# A nanobody against a Caulobacter LuxR-family regulator

The target is a LuxR-family transcriptional regulator from Caulobacter, possibly a single domain of it: MTTRVLTPRLREVLILASDGLTAIQIGDALGLSYRTVNQYLSDAYKRLGARNRTQAVTIAVQRGEIPLARAAAE

The starting nanobody, numbered sequentially along its chain, is: QVQLVESGGGLVQAGGSLRLSCAASGSISNVDFIGWYRQAPGKQRELVAAIFSNGRTYYADSVKGRFTLSRDNAKNTVYLQMNSLKPEDTAVYYCNVLRDDQYWGQGTQVTVSS

Co-folded model of the target and the binder:
């Protein structure tokens, strides 16, 4: 069992990011500017020890902090 | 440990409605995330509707205005009301609950014929 590091807000942002939404789309969904979304993504990367979105999503799924949103691409 | 069982899927004509249910064997009142995902053959699993821990709801653009997510905490059940169904809504629909761990149902097939 791993200790959870994402806050509720960071989890919202990262779940939508894991579904393939852009920062603008995430902002539209959550009522945030894309600049604020990018700041939240950066904070999530730091908390997860990730360098980018792809790595952050992978780590968060492995830690059980967000759902596995994509099984396979066509 | 929580088990999730989806139901309510089936075959329906385009323009029709279905209500999916996700019955949980444990409490869903204090969760990090509740979501409905769907996966069509050969496609990625995609998020269609969600409730976040702060109560905020989310709907994918492809279903917004047609699908409504709700829950009944007393019955530990999550619902997805699907109206104005289209053939592109055809998929296996999965319920996901993120609580102390992550829980998935085994899925329910929704088929929309033209």
């Amino acid at each position: 069992m791993t200790t959870r590091v994402l806050t509720p807000r960071l989890r919202e942002v990262l779940i939508l990011a894991s579904d393939g939404l852009t920062a603008i789309q995430i902002g539209d969904a959550l009522g945030l500017s894309y600049r604020t979304v990018n700041q939240y993504l950066s904070d999530a990367y730091k908390r997860l020890g990730a360098r980018n979105r792809t790595q952050a999503v992978t780590i968060a799924v492995q830690r059980g902090e967000i759902p596995l949103a994509r099984a396979a691409a066509e | 440990q929580v088990q999730l069982v989806e139901s309510g899927g089936g075959l329906v004509q385009a323009g029709g409605s279905l209500r999916l249910s996700c019955a949980a064997s444990g409490s869903i009142s204090n969760v990090d995330f509740i979501g409905w995902y769907r996966q069509a053959p050969g496609k990625q699993r995609e998020l269609v509707a969600a409730i976040f821990s702060n109560g905020r709801t989310y709907y994918a653009d492809s279903v917004k205005g047609r699908f409504t997510l709700s829950r009944d905490n007393a019955k530990n059940t999550v619902y997805l009301q699907m109206n104005s169904l289209k053939p592109e809504d055809t998929a296996v629909y999965y319920c996901n609950v993120l609580r102390d761990d992550q829980y998935w149902g085994q899925g329910t097939q929704v088929t929309v014929s033209s």

Every structure and effect we discuss comes from computer prediction, and nothing about binding has been measured.

1. We begin with L98P, in the nanobody's CDR3, and it comes out far behind the starting design in the prediction. The leucine only grazes the target, lying near R4, R11 and the loop from G64 to P67. With proline, the complex has no reliable predicted arrangement, so we have no new contacts to read. Proline restricts the backbone and removes an amide hydrogen, and it may disturb the shape of CDR3. The starting design remains the incumbent, our best so far.

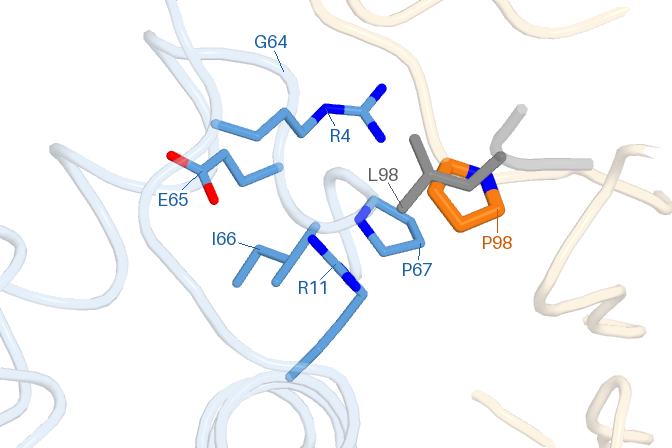
L98P laid onto the earlier design's pose, with the old side chain in gray, the new one in orange, and target residues R4, R11 and G64 to P67 in blue. These views use one predicted model apiece and draw its polar contacts as dashes; some don't hold up in repeat predictions, and the text doesn't count them.

2. N54S, in CDR2, is expected to enhance affinity. The asparagine hydrogen bonds to E12 on a target helix, and serine keeps that bond with a shorter side chain. Elsewhere, a backbone hydrogen bond appears between nanobody R45 and target R70. A compact hydroxyl may fit beside the glutamate more easily than an amide, although the local contacts alone do not explain the gain. We carry N54S forward in the new incumbent.

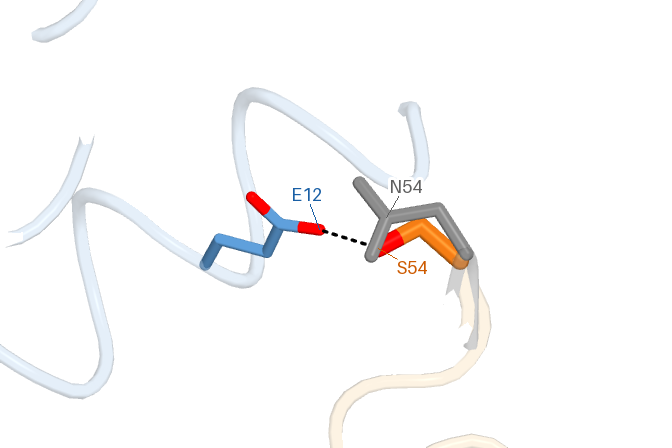
Close-up of N54S with target residue E12.

3. With L98I in CDR3, the candidate falls behind in the prediction. In the incumbent, the leucine rests against target I66, whereas isoleucine lies against R11 and P67. Nanobody Y37 and W104 gain packing on target P67, and Q102 gains a hydrogen bond to the backbone of I66. However, nanobody D32 stops packing on R11, and Q44 and R45 lose their hydrogen bonds to target R70. The two side chains are the same size, so shape is the likely issue: isoleucine branches closer to the backbone. We keep leucine.

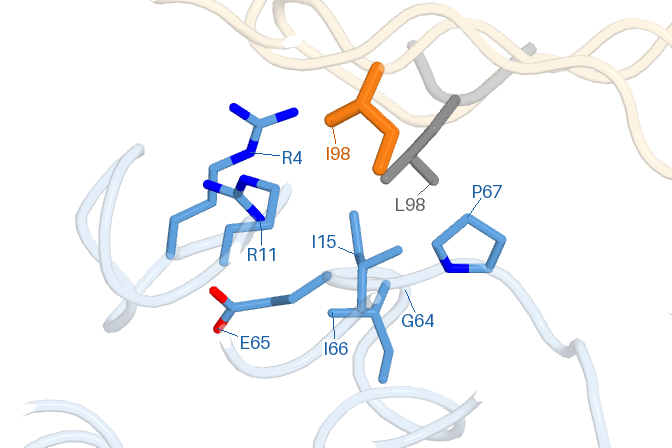
Close-up of L98I with target residues R4, R11, I15 and G64 to P67.

4. The mutation N96D, at the base of CDR3, is expected to reduce affinity sharply. Asparagine packs against target P67, while aspartate hardly reaches it, and nanobody Q44 and R45 lose their contacts with target R70. These side chains have nearly the same outline, but the new one is charged. A proline ring offers a carboxylate nothing in return for the water it gives up, which may account for some of the loss. The incumbent stands.

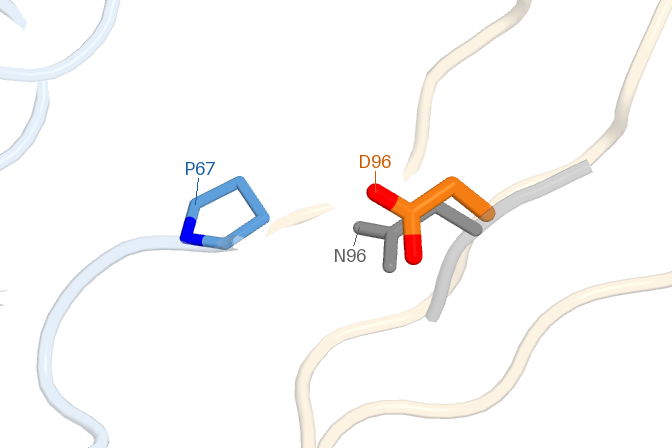
Close-up of N96D with target residue P67.

5. In CDR1, D32S comes out about level with the incumbent in the prediction. The aspartate forms a salt bridge with target R4 and packs against R11. Serine keeps the packing and replaces the salt bridge with a hydrogen bond, while the backbone bond between nanobody R45 and target R70 disappears. A neutral polar partner for R4 apparently serves about as well as a charged one. With nothing gained, D32 stays.

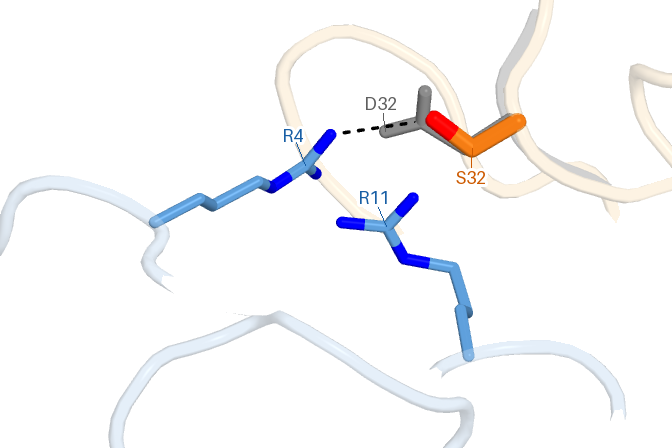
Close-up of D32S with target residues R4 and R11.

6. D100N, in CDR3, is expected to leave affinity essentially unchanged. The aspartate only brushes target R4, and asparagine is just as marginal, skimming R4 and G64. The neighboring nanobody residue, R99, loses its backbone hydrogen bond to R4 without evident cost. We can infer that the charge matters little at this edge of the interface, and we leave the incumbent as it is.

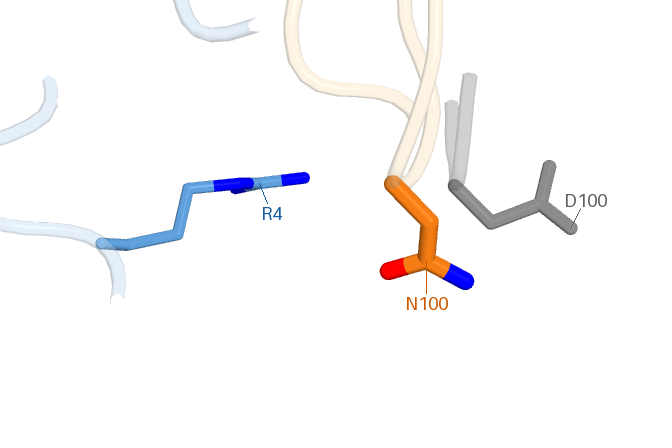
Close-up of D100N with target residue R4.

7. For F33M, in CDR1, the prediction puts the candidate far behind. Phenylalanine spans I15 on a target helix and P67 on a target loop, but methionine holds only I15. The surroundings shift too. Nanobody Y37 moves from target A69 to P67, L98 picks up R11, Q102 bonds to the backbone of I66, and the hydrogen bonds to target R70 are lost. A broad, rigid ring probably fills this hydrophobic space better than a flexible chain. F33 is retained.

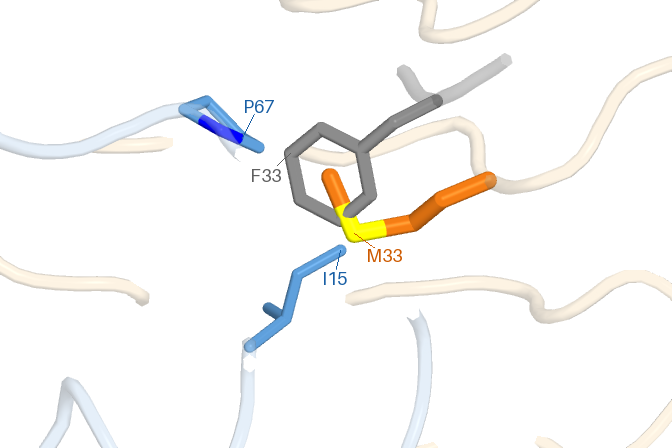
Close-up of F33M with target residues I15 and P67.

8. Q102D, in CDR3, comes out ahead in the prediction. Glutamine packs against target P67 and L68 and hydrogen bonds to the L68 backbone. Aspartate keeps the P67 contact and the hydrogen bond, and the packing on L68 passes to W104 of the nanobody framework. Perhaps the shorter side chain secures the backbone while leaving the leucine to a more hydrophobic partner. Notice that this aspartate has a hydrogen bond donor to work with, which the one at position 96 did not show. The incumbent is now N54S + Q102D.

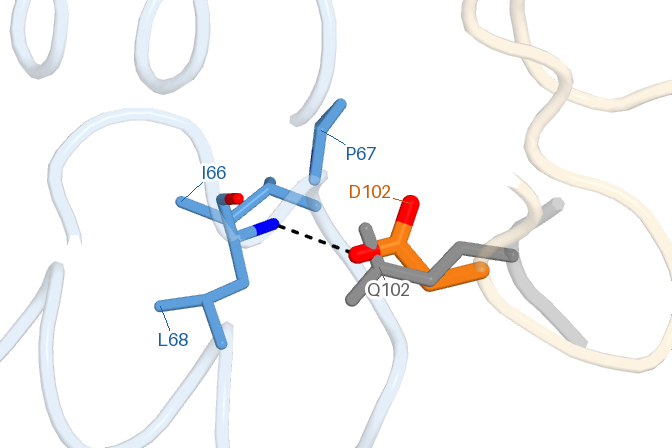
Close-up of Q102D with target residues I66, P67 and L68.

9. A large drop in affinity is expected from F52L, in CDR2. The phenylalanine lies across target E12, I15 and L16, along one face of a helix. Leucine keeps E12 but loses both hydrophobic partners, and a new contact between nanobody S53 and target P8 does not compensate. Being hydrophobic is apparently not enough here, and the reach of the ring seems to matter. We stay with the incumbent.

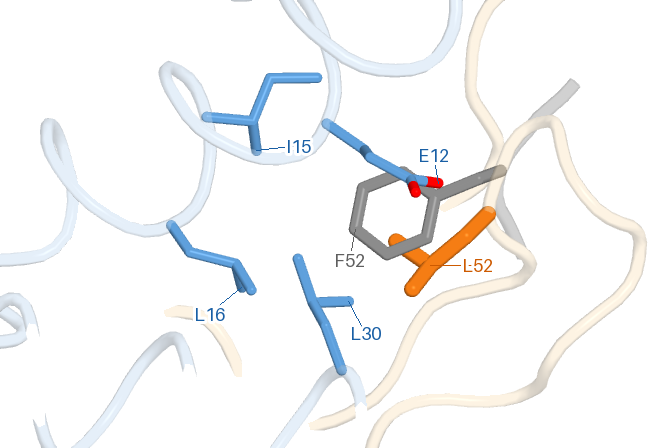
Close-up of F52L with target residues E12, I15, L16 and L30.

10. At the same CDR2 position, F52V also lands far behind in the prediction. In place of the ring's packing on target E12, I15 and L16, we get no trustworthy placement of the nanobody, so valine's contacts cannot be described. Valine is smaller still than leucine, and the result fits the idea that this helical face needs a large side chain to cover it. F52 remains.

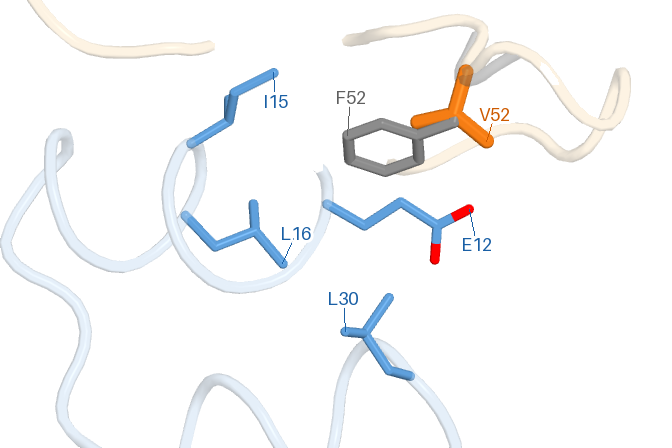
F52V laid onto the earlier design's pose, with target residues E12, I15, L16 and L30.

11. F33L, in CDR1, is expected to reduce affinity. Leucine touches the same target residues as phenylalanine, I15 and P67, so the identity of the partners does not explain the loss. Taken with the methionine result, it suggests that the flat aromatic surface counts, perhaps because it sits well against a proline ring. We keep phenylalanine.

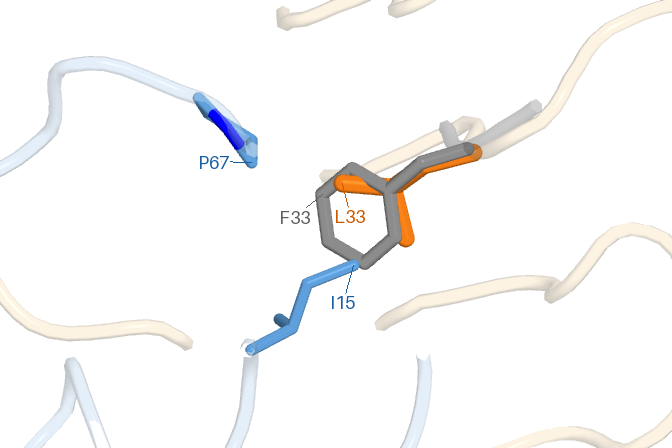
Close-up of F33L with target residues I15 and P67.

12. Back in CDR3, L98F trails the incumbent by a wide margin in the prediction. Where leucine packs on target I66, phenylalanine spreads over G64, E65, I66 and P67. Meanwhile, nanobody N96 loses its own contact with P67. The larger ring may crowd the loop and displace its neighbor, and it shows us that touching more of the target need not improve a design. The candidate is dropped.

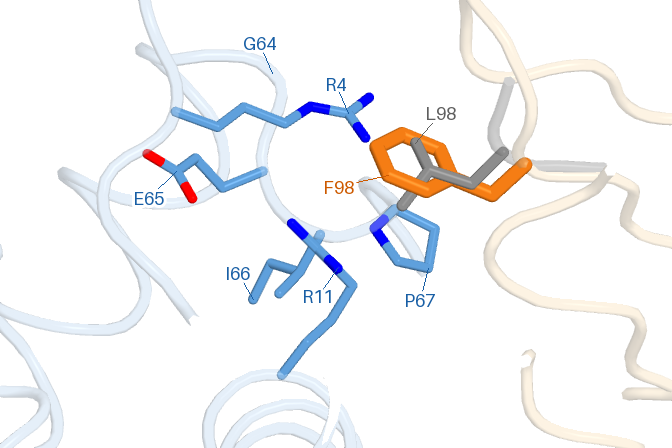
Close-up of L98F with target residues R4, R11 and G64 to P67.

13. With S54D in CDR2, we expect reduced affinity. Serine's hydrogen bond to target E12 gives way to a carboxylate close to that glutamate, and nanobody F52 loses its packing on target I15. Repulsion between like charges is the natural reading. Both asparagine and serine can donate a hydrogen bond to E12, whereas ionized aspartate cannot. Serine stays in the incumbent.

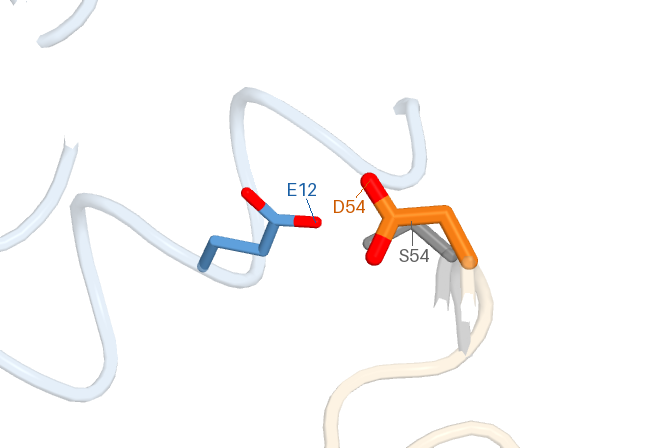
Close-up of S54D with target residue E12.

14. L98I returns, now on an incumbent that includes Q102D, and it comes out far behind in the prediction. This time isoleucine keeps leucine's contact with target I66 and adds P67. Those contacts do not account for so large a loss. Still, isoleucine has been disfavored in both backgrounds, consistent with its branching being a poor fit for this part of CDR3. L98 is kept.

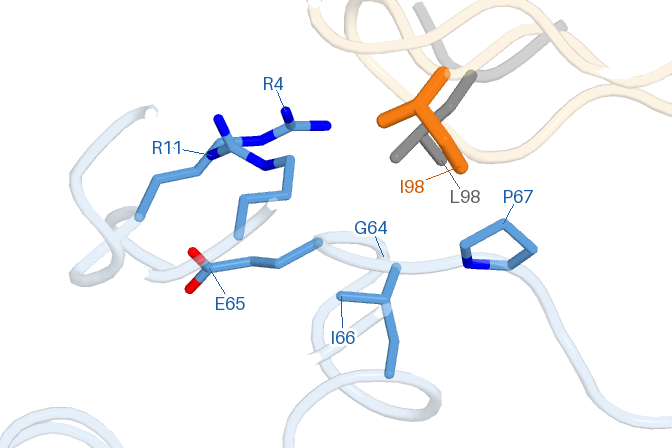
Close-up of L98I with target residues R4, R11 and G64 to P67.

15. The CDR3 mutation L98Q is expected to reduce affinity greatly. Leucine's nonpolar contact with target I66 would be handed to a polar amide, but the prediction settles on no dependable complex in which to inspect it. Since the hydrophobic replacements also fall behind, polarity cannot be the whole story at this position. It seems to need leucine's particular combination of size, shape and nonpolar character. The incumbent is unchanged.

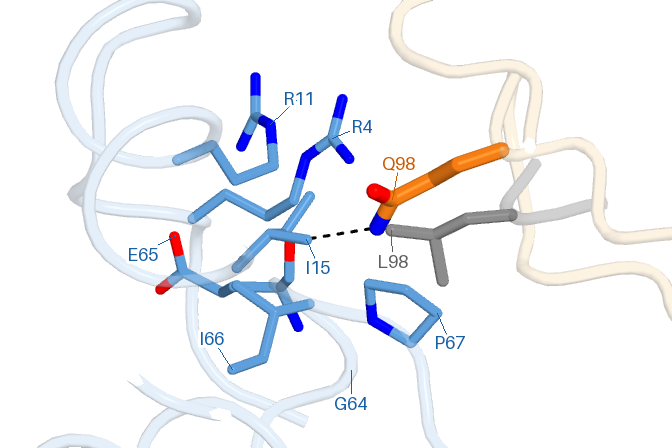
Close-up of L98Q with target residues R4, R11, I15 and G64 to P67.

16. N96T, at the base of CDR3, comes out behind in the prediction. Asparagine's packing on target P67 fades to a faint touch with threonine, although nanobody L98 gains a contact with target E65. Threonine is neutral, so charge alone cannot explain this position. Both replacements weaken the P67 contact, which suggests that asparagine is especially well placed to make it. We retain N96.

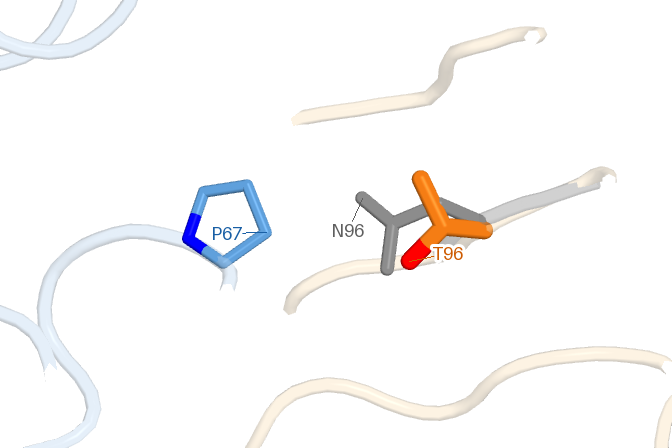
Close-up of N96T with target residue P67.

The best design overall is N54S + Q102D, which comes out ahead of the start and has a confidently predicted interface. Its sequence is: QVQLVESGGGLVQAGGSLRLSCAASGSISNVDFIGWYRQAPGKQRELVAAIFSSGRTYYADSVKGRFTLSRDNAKNTVYLQMNSLKPEDTAVYYCNVLRDDDYWGQGTQVTVSS

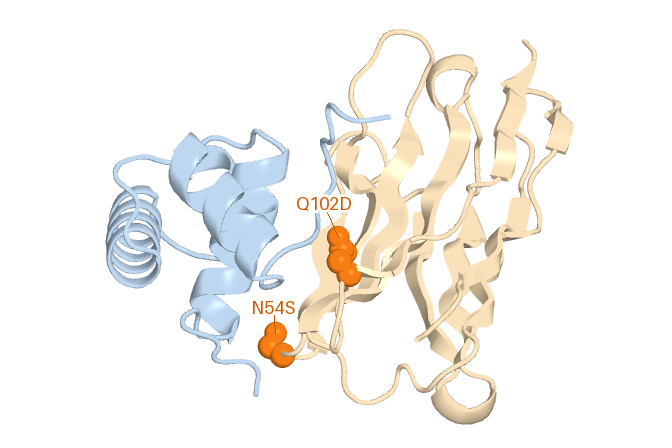
The whole final complex, with the target in pale blue, the nanobody in pale orange, and the side chains changed by N54S + Q102D as orange spheres.

So what does this target want from a binder? The predictions favor aromatic rings on its hydrophobic surfaces, with nanobody F52 across target E12, I15 and L16, and F33 between I15 and P67. Along the target's I66 to L68 loop, they favor leucine at nanobody position 98, asparagine at 96, and aspartate at 102 to meet the L68 backbone. Beside target E12, they favor a small neutral hydrogen bond donor, serine, at 54.

Nanobody positions 32 and 100 each tolerate the neutral polar replacement tried. Other contacts in the final model were never tested by mutation, including nanobody Y58 on target L16, L21 and A29, L47 on D19, Q44 on R70, and W104 on L68 and A69.

The predictions argue against trading either phenylalanine for an aliphatic side chain, placing a negative charge at 54 or 96, and loosening the contact between 96 and target P67. They also disfavor every replacement tried for L98, even one as similar as isoleucine.